Designing an antibody Fv against a bacterial YCII-related domain-containing protein

Target sequence: MPDFMFVYHGGKPPESQEAIDKAMAAWGKWMQDHGPALTDAGNPVGMSKTVTSSGTTDNGGANPVSGYSIVSAADIAEACRIASSNPMVAGGGSVEVAEIVPISM

Starting Fv: VH: QVQLQQSGAELVKPGASVKLSCKASGYTFTDFDMYWVKQRPGQGLEWIGEIDPDDGYTNFNEKFKSKATLTVDKSSSTAYMQLSSLTSEDSAVYYCTRDFFFQYWGQGTLVTVSA VL: DIQMTQSPASLSVSVGETVTITCRASENVLILLAWYQQKQGKSPQLLVYAASILKDGVPSRFSGSGSGTQYSLKINSLQSEDFGSYYCQHNFGPQLTFGGGTKLEIK

Predicted complex (target, then binder):
């Protein structure tokens, strides 16, 4: 089965302990519900930089990466269904879903 | 401030039933699942089951499916666990705990089953 | 069901020492693992969730690590208030299980 990179963008920091608790429960539930499909639960990432021929900029624009996961699914439509329930979506962020294309070397 | 206040100690006879309570305060009761945990004296922790207080959905440790019944009363923000057909193996401290990662625990209720 | 093998079962150490407690899961639990401390006569308290995230208010001398099937709790520079029992627990489900516990005693 193909693997898909889930690239997390944005999201709002929770503003109360109760909101933190809800976010934690939502992430735990999502990982529990989709555990067999998770090839790599992933990590959050720190502030990013974008490097181009014209130089280096912080975060590279309006859509900085905030974390990632690797998900196994039959096709991109299934991967997007898994992503649609991810807490980043409800929290005002987004999940970029991209198929990982293996290269045999 | 989140608090889980459990009912007082129970001394019961074999074959009886007991109903334990866990009153929640300091948060929106229906937003978080409630979990129940058993600890026999000098022993480790066992998960009994969980209940979603919003819709009443339950999930049990298979070991406890026929032993425990979980309910809630939304109007009093209280979760209940009934233990049936008590034996000496049911003598333990029983905890309620809230959240996916068990962040908040009640103080525990001691149940002693004695002839 | 996913079984948790926690080691050691007991440990006798002095204040100031560094301690490592381990949990092995029989299957991948994808960092859905927590560590609890229980002092004598008290309720368990969450120390670490999601394998490595300290609960707010937990001293930084505690740290969790691991992924997949192998997880550890480390206590640097042990303090007198750290003695008690420690439990790991996975919540990958559908059956949630605790490790057998580690009793940490003063030498």

The site is a largely helical stretch of the target from Gln17 to Pro36, together with the loop residues Leu38 and Ala41. In the starting design, CDR-H1 meets the charged target residues Glu18, Asp21 and Lys22, while CDR-H3 reaches from Asp21 to Gly28. VL touches the target at Met24, Met31, Gln32, Gly35 and Leu38.

Binder residues are marked VH or VL, and numbering is sequential along each chain rather than by an antibody scheme. Each mutant is made from the best design so far, called the incumbent, and compared with it. All structures and binding effects here are computed estimates that only experiments could confirm.

1. Problem: VH Asp99, in CDR-H3, lies close to target Asp21, another negative charge. Does changing VH Asp99 to Ser reduce the binder's hold on the target? Solution: No, the predicted hold is essentially unaffected, and the starting design remains the incumbent. Serine makes no lasting contact, although VH Asp31 now rests against target Lys22 and VH Arg98 against target Asp21. The repulsion between the two acids probably costs little.

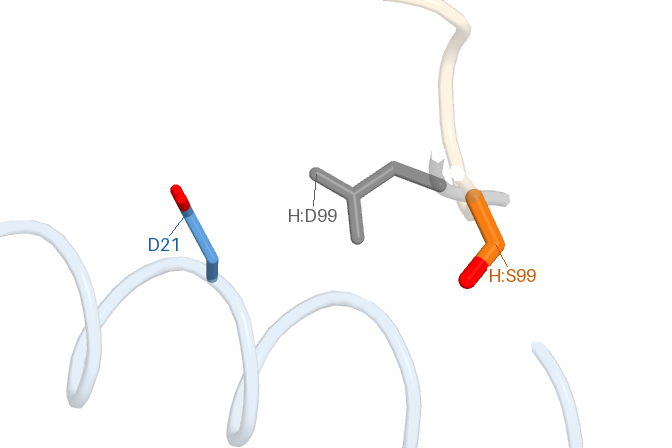
VH Asp99 to Ser beside target Asp21, with the old side chain in gray, the new one in orange and the target in blue. Dashes in these pictures mark polar contacts in a single prediction; a bond that most other predictions lack is treated as absent in the text.

2. Problem: The framework residue VL Tyr49 lies against target Met24. Compare the mutant carrying VL Tyr49 to Val with the incumbent: which is predicted to bind more tightly? Solution: Neither; they look equivalent, and the edit is not kept. Valine still reaches the methionine, which suggests that a small hydrophobic side chain serves this contact about as well as a ring.

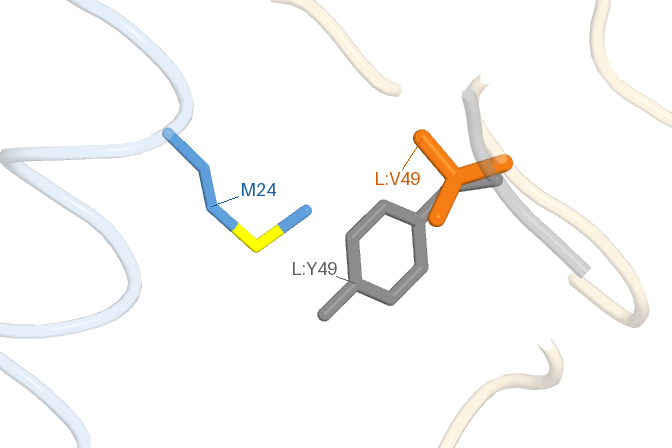
VL Tyr49 to Val, shown with target Met24.

3. Problem: VH Asp31, in CDR-H1, forms a salt bridge with target Lys22 but also sits near the negative charge of target Glu18. Say we change VH Asp31 to Asn: gain, loss, or no real change in binding? Solution: A predicted gain, and this mutant becomes the incumbent. Asparagine gives up the salt bridge and hydrogen bonds to target Glu18. Elsewhere, VH Glu50 gains a salt bridge with target Lys29, and VH Phe101 settles against target Gly28. The neutral amide can donate a hydrogen bond to the acid that aspartate repelled, which likely outweighs the lost charge pair.

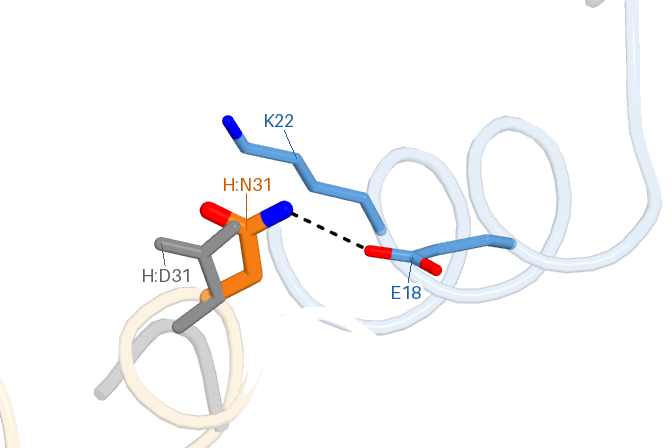
VH Asp31 to Asn, shown with target Glu18 and Lys22.

4. Problem: VL Asn91, in CDR-L3, hydrogen bonds through its backbone to target Gln32. Does changing VL Asn91 to Ser loosen the hold? Solution: No, the modelled hold is about the same, and the incumbent stays. Serine makes the same bond, presumably because a main-chain contact depends little on which small polar side chain is attached.

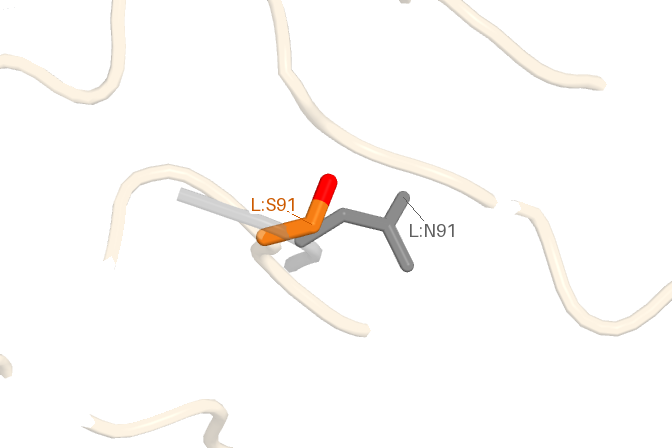
VL Asn91 to Ser, with no target residue near enough to be drawn.

5. Problem: VH Tyr27, in CDR-H1, only grazes target Glu18. Set the mutant with VH Tyr27 to Ile beside the incumbent: which is expected to bind more tightly? Solution: The incumbent, by a wide margin, so tyrosine stays. Isoleucine presses against target Glu18, but the salt bridges from VH Glu50 to target Lys29 and from VH Arg98 to target Asp21 disappear, as does the contact of VH Phe101 with target Gly28. Such scattered losses suggest that the tyrosine supports the shape of its loop and, through it, the seating of VH.

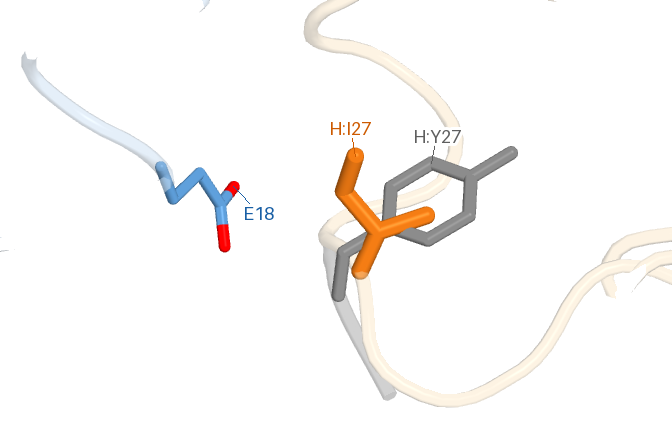
VH Tyr27 to Ile, shown with target Glu18.

6. Problem: The ring of VH Phe32, in CDR-H1, lies against target Glu18, Asp21 and Lys22. Suppose we change VH Phe32 to Gln: gain, loss, or no real change? Solution: A loss in computed binding, and the edit is dropped. Glutamine trades that packing for a hydrogen bond to the backbone of target Asp21. Target Lys29 loses its salt bridge with VH Glu50 and its contact with VH Phe100, while VH Phe101 leaves target Gly28. Charged residues also have carbon-rich stems, and a broad ring probably covers these better than a flexible amide does.

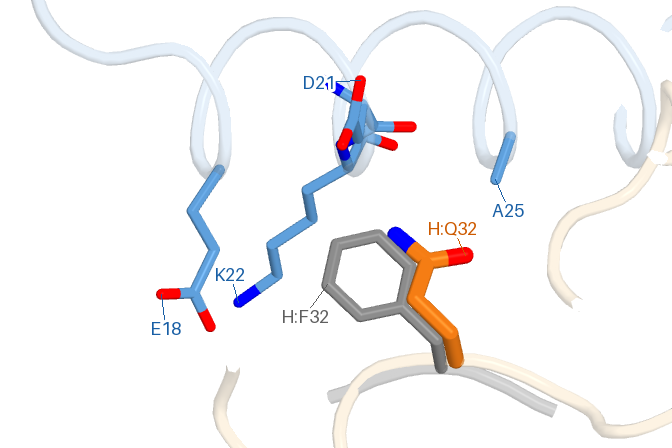
VH Phe32 to Gln, shown with target Glu18, Asp21, Lys22 and Ala25.

7. Problem: VL Gly93, in CDR-L3, makes only glancing contact with target Gln32. Does changing VL Gly93 to Ser reduce the hold? Solution: No, the predicted hold becomes firmer, and this mutant is the new incumbent. VL Ser93 hydrogen bonds through its backbone to target Gln32, although VL Leu32 stops resting on that residue. Serine is less flexible than glycine, so it may steady the loop in a shape that presents the main chain to the glutamine.

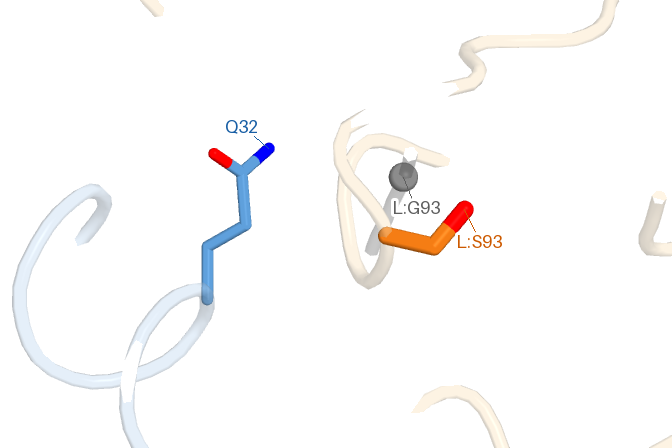
VL Gly93 to Ser, shown with target Gln32.

8. Problem: VL Phe92, in CDR-L3, covers target Gly35. Compare the mutant carrying VL Phe92 to Asn with the incumbent: which has the tighter modelled binding? Solution: The incumbent does, and it is retained. Asparagine merely brushes target Met31 and Gln32. VL Leu32 regains its contact with target Gln32, but VH Asn31 no longer leans on target Lys22. Glycine leaves a helix backbone exposed, and a flat ring likely fits that patch better than a short polar side chain.

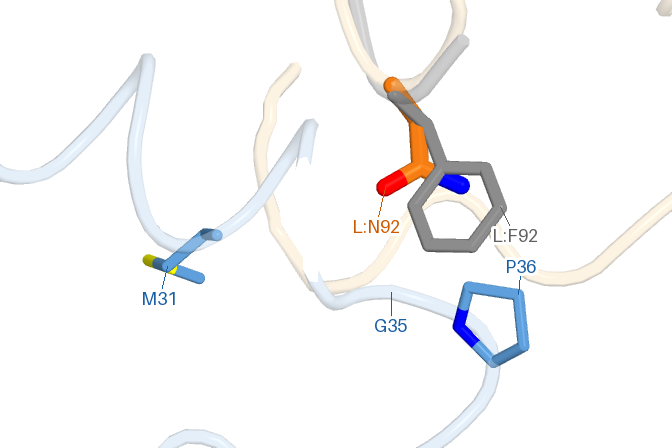
VL Phe92 to Asn, shown with target Met31, Gly35 and Pro36.

9. Problem: In CDR-H1, VH Tyr27 skims target Glu18, VH Thr28 hydrogen bonds to it through both backbone and side chain, and VH Phe32 covers target Glu18, Asp21 and Lys22. Say we combine VH Tyr27 to Lys, VH Thr28 to Tyr and VH Phe32 to Tyr: gain, loss, or no real change? Solution: A large predicted loss, and none of the edits is kept. The mutant cannot be placed reliably on the target, so there are no new contacts to interpret. Losing the ring at VH position 27 or the threonine's hydrogen bonding could be responsible, but no single edit can be blamed.

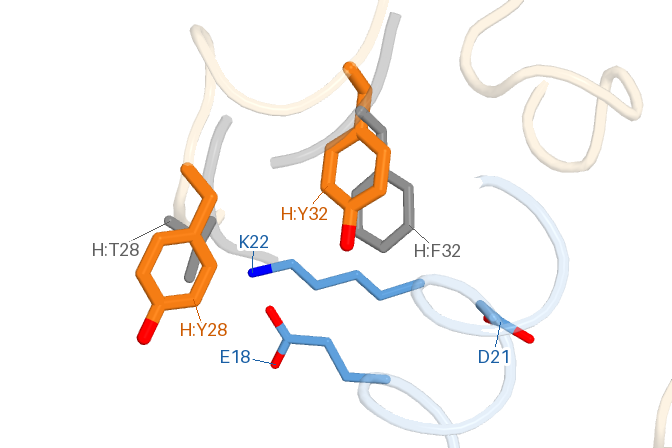
VH Phe32 to Tyr and VH Thr28 to Tyr, shown with target Glu18, Asp21 and Lys22.

10. Problem: In CDR-H3, VH Phe100 contacts target Ala25, Gly28, Lys29 and Gln32, and VH Phe101 contacts target Met24 and Gly28. VL Phe92 sits over target Gly35. Does combining VH Phe100 to Ile, VH Phe101 to Trp and VL Phe92 to Tyr weaken the hold? Solution: No, the computed hold becomes firmer, and all three edits pass into the incumbent. Each new residue keeps its predecessor's packing partners. VH Trp101 adds a hydrogen bond to the backbone of target Met24, and VL Tyr92 adds one to the backbone of target Gly35. VH Tyr35 also bonds to target Lys29, and VH Gln103 comes to rest on target Asp21. Rings bearing a donor group plausibly help by packing and bonding at once, though the credit cannot be divided among the edits.

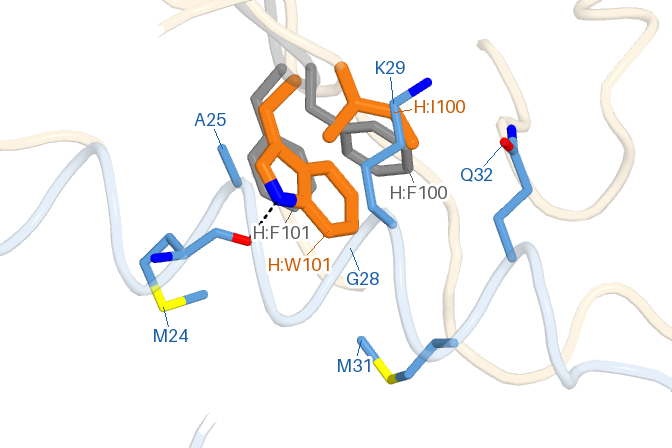
VH Phe100 to Ile and VH Phe101 to Trp, shown with target Met24, Ala25, Gly28, Lys29, Met31 and Gln32.

11. Problem: VH Asp99 now lies against target Ala25. Compare VH Asp99 to Ser in this setting with the incumbent: which is predicted to bind more tightly? Solution: Neither; they look alike, and aspartate stays. Serine hardly reaches the alanine, while VH Gln103 gains a hydrogen bond to target Asp21. These small changes may offset each other, or may both matter little.

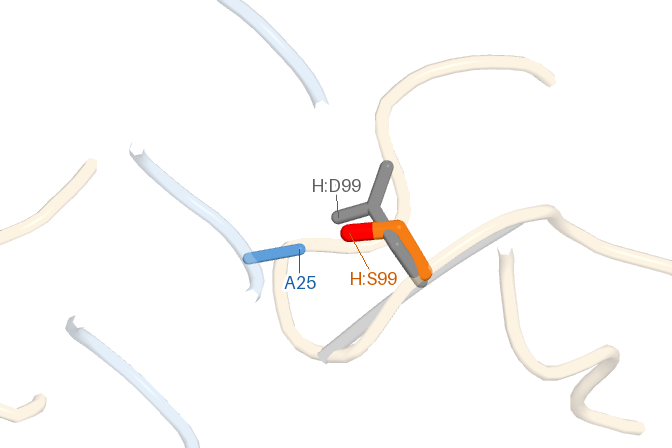
VH Asp99 to Ser, shown with target Ala25.

12. Problem: VL Asn91 still bonds through its backbone to target Gln32, but is now followed by VL Tyr92 and VL Ser93. Say we change VL Asn91 to Ser here: gain, loss, or no real change? Solution: No real change in predicted binding, so the edit is set aside. The backbone bond survives, and VL Ile31 loses touch with target Ala41, apparently at little cost.

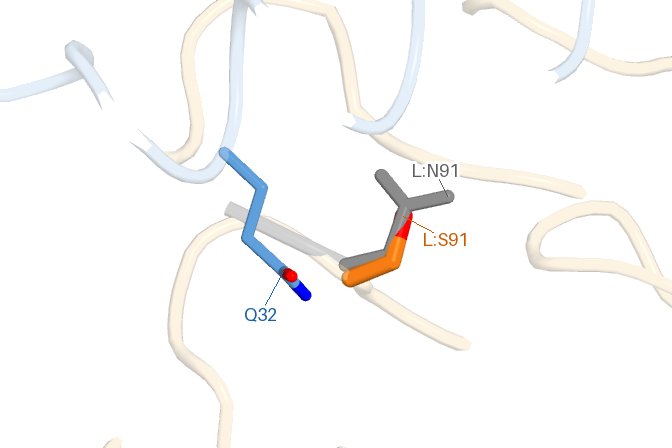
VL Asn91 to Ser, shown with target Gln32.

13. Problem: VH Met34, in CDR-H1, has no persistent contact with the target. Does changing VH Met34 to Ile reduce the hold? Solution: No, the expected hold is much the same, and the incumbent stands. Isoleucine does not engage the target either, and it probably fills the same hydrophobic role within VH.

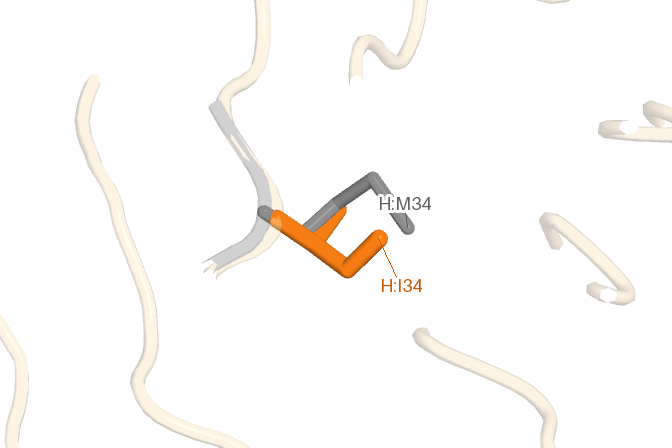
VH Met34 to Ile, with no target residue close enough to appear.

14. Problem: VH Gln103, in CDR-H3, rests against target Asp21. Between the mutant with VH Gln103 to Asp and the incumbent, which is computed to bind more tightly? Solution: Neither; they come out about level, and glutamine stays. The new aspartate puts a negative charge near target Asp21, and VH Ile100 loses contact with target Ala25. Both changes look unfavorable, so the contacts do not explain the tie.

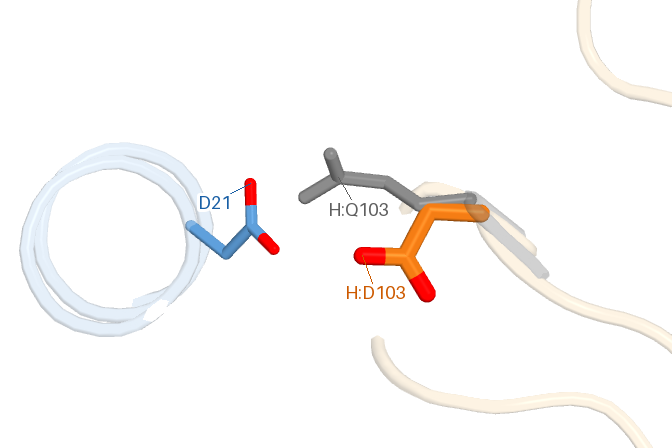
VH Gln103 to Asp, shown with target Asp21.

15. Problem: VH Gln103 touches target Asp21, while in CDR-L3 the backbone of VL Asn91 bonds to target Gln32 and VL Pro94 just reaches it. Suppose we combine VH Gln103 to Asp, VL Asn91 to Ser and VL Pro94 to Leu: gain, loss, or no real change? Solution: No real change in modelled binding, and none is carried forward. VH Asp103 again sits near target Asp21, and VH Ile100 again leaves target Ala25. VL Ser91 keeps the backbone bond, and VL Leu94 lies against target Gln32. VL Ile31 gains contact with target Met31, and VL Leu32 with target Gly28 and Gln32. The added packing seems to be worth little overall.

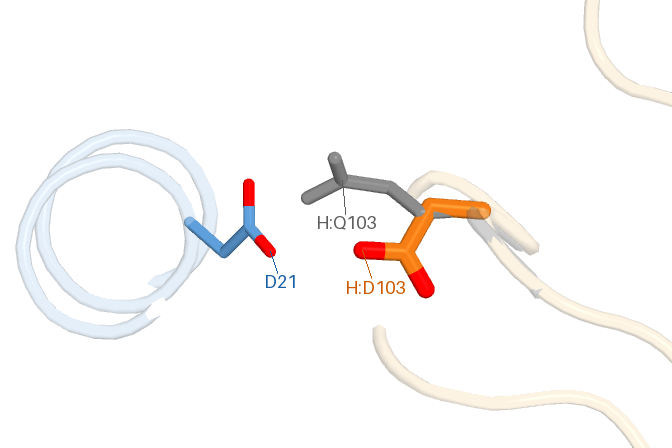
The VH Gln103 to Asp edit of the combined mutant, shown with target Asp21.

16. Problem: VL Pro94 touches target Gln32 only lightly. Does changing VL Pro94 to Leu on its own loosen the hold? Solution: No, the predicted hold is essentially unaffected, and proline stays. Leucine makes fuller contact with the glutamine, but a nonpolar side chain may gain little from so polar a partner.

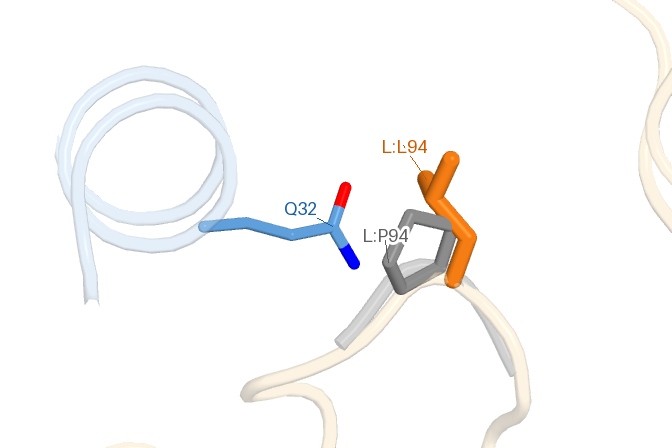
VL Pro94 to Leu, shown with target Gln32.

The best design overall is mutant 10, which is predicted to bind far better than the starting Fv. It carries VH Asp31 to Asn, VH Phe100 to Ile, VH Phe101 to Trp, VL Phe92 to Tyr and VL Gly93 to Ser.

Final Fv: VH: QVQLQQSGAELVKPGASVKLSCKASGYTFTNFDMYWVKQRPGQGLEWIGEIDPDDGYTNFNEKFKSKATLTVDKSSSTAYMQLSSLTSEDSAVYYCTRDIWFQYWGQGTLVTVSA VL: DIQMTQSPASLSVSVGETVTITCRASENVLILLAWYQQKQGKSPQLLVYAASILKDGVPSRFSGSGSGTQYSLKINSLQSEDFGSYYCQHNYSPQLTFGGGTKLEIK

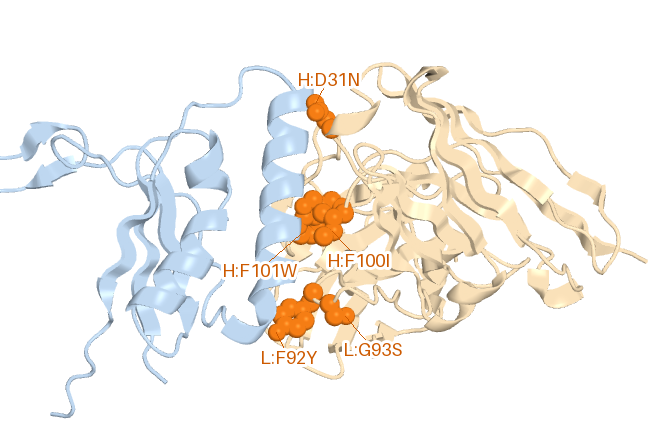
The whole final complex, with the target in pale blue, the binder in pale orange and the side chains that differ from the start as orange spheres.

At the charged end of the site, the predictions favor neutral hydrogen-bonding partners for target Glu18, as VH Thr28 and VH Asn31 provide, with the ring of VH Phe32 across target Glu18, Asp21 and Lys22. The favored design also pairs target Asp21 with VH Arg98 and VH Tyr104, and target Lys29 with VH Asp33, VH Tyr35 and VH Glu50, although none of those five positions was edited.

Around target Met24, Gly28 and Gly35, the predictions favor hydrophobic cover that can also bond to the target backbone, supplied as a set by VH Ile100, VH Trp101 and VL Tyr92. Target Gln32 is met by the CDR-L3 backbone, with serine preferred to glycine at VL position 93.

The predictions argue against replacing the rings at VH position 32 and VL position 92 with polar amides, and against giving up VH Tyr27, however little it touches the target. They show no clear reward for relieving like charge at target Asp21, or for the edits tried at VH positions 34, 99 and 103 and VL positions 49, 91 and 94.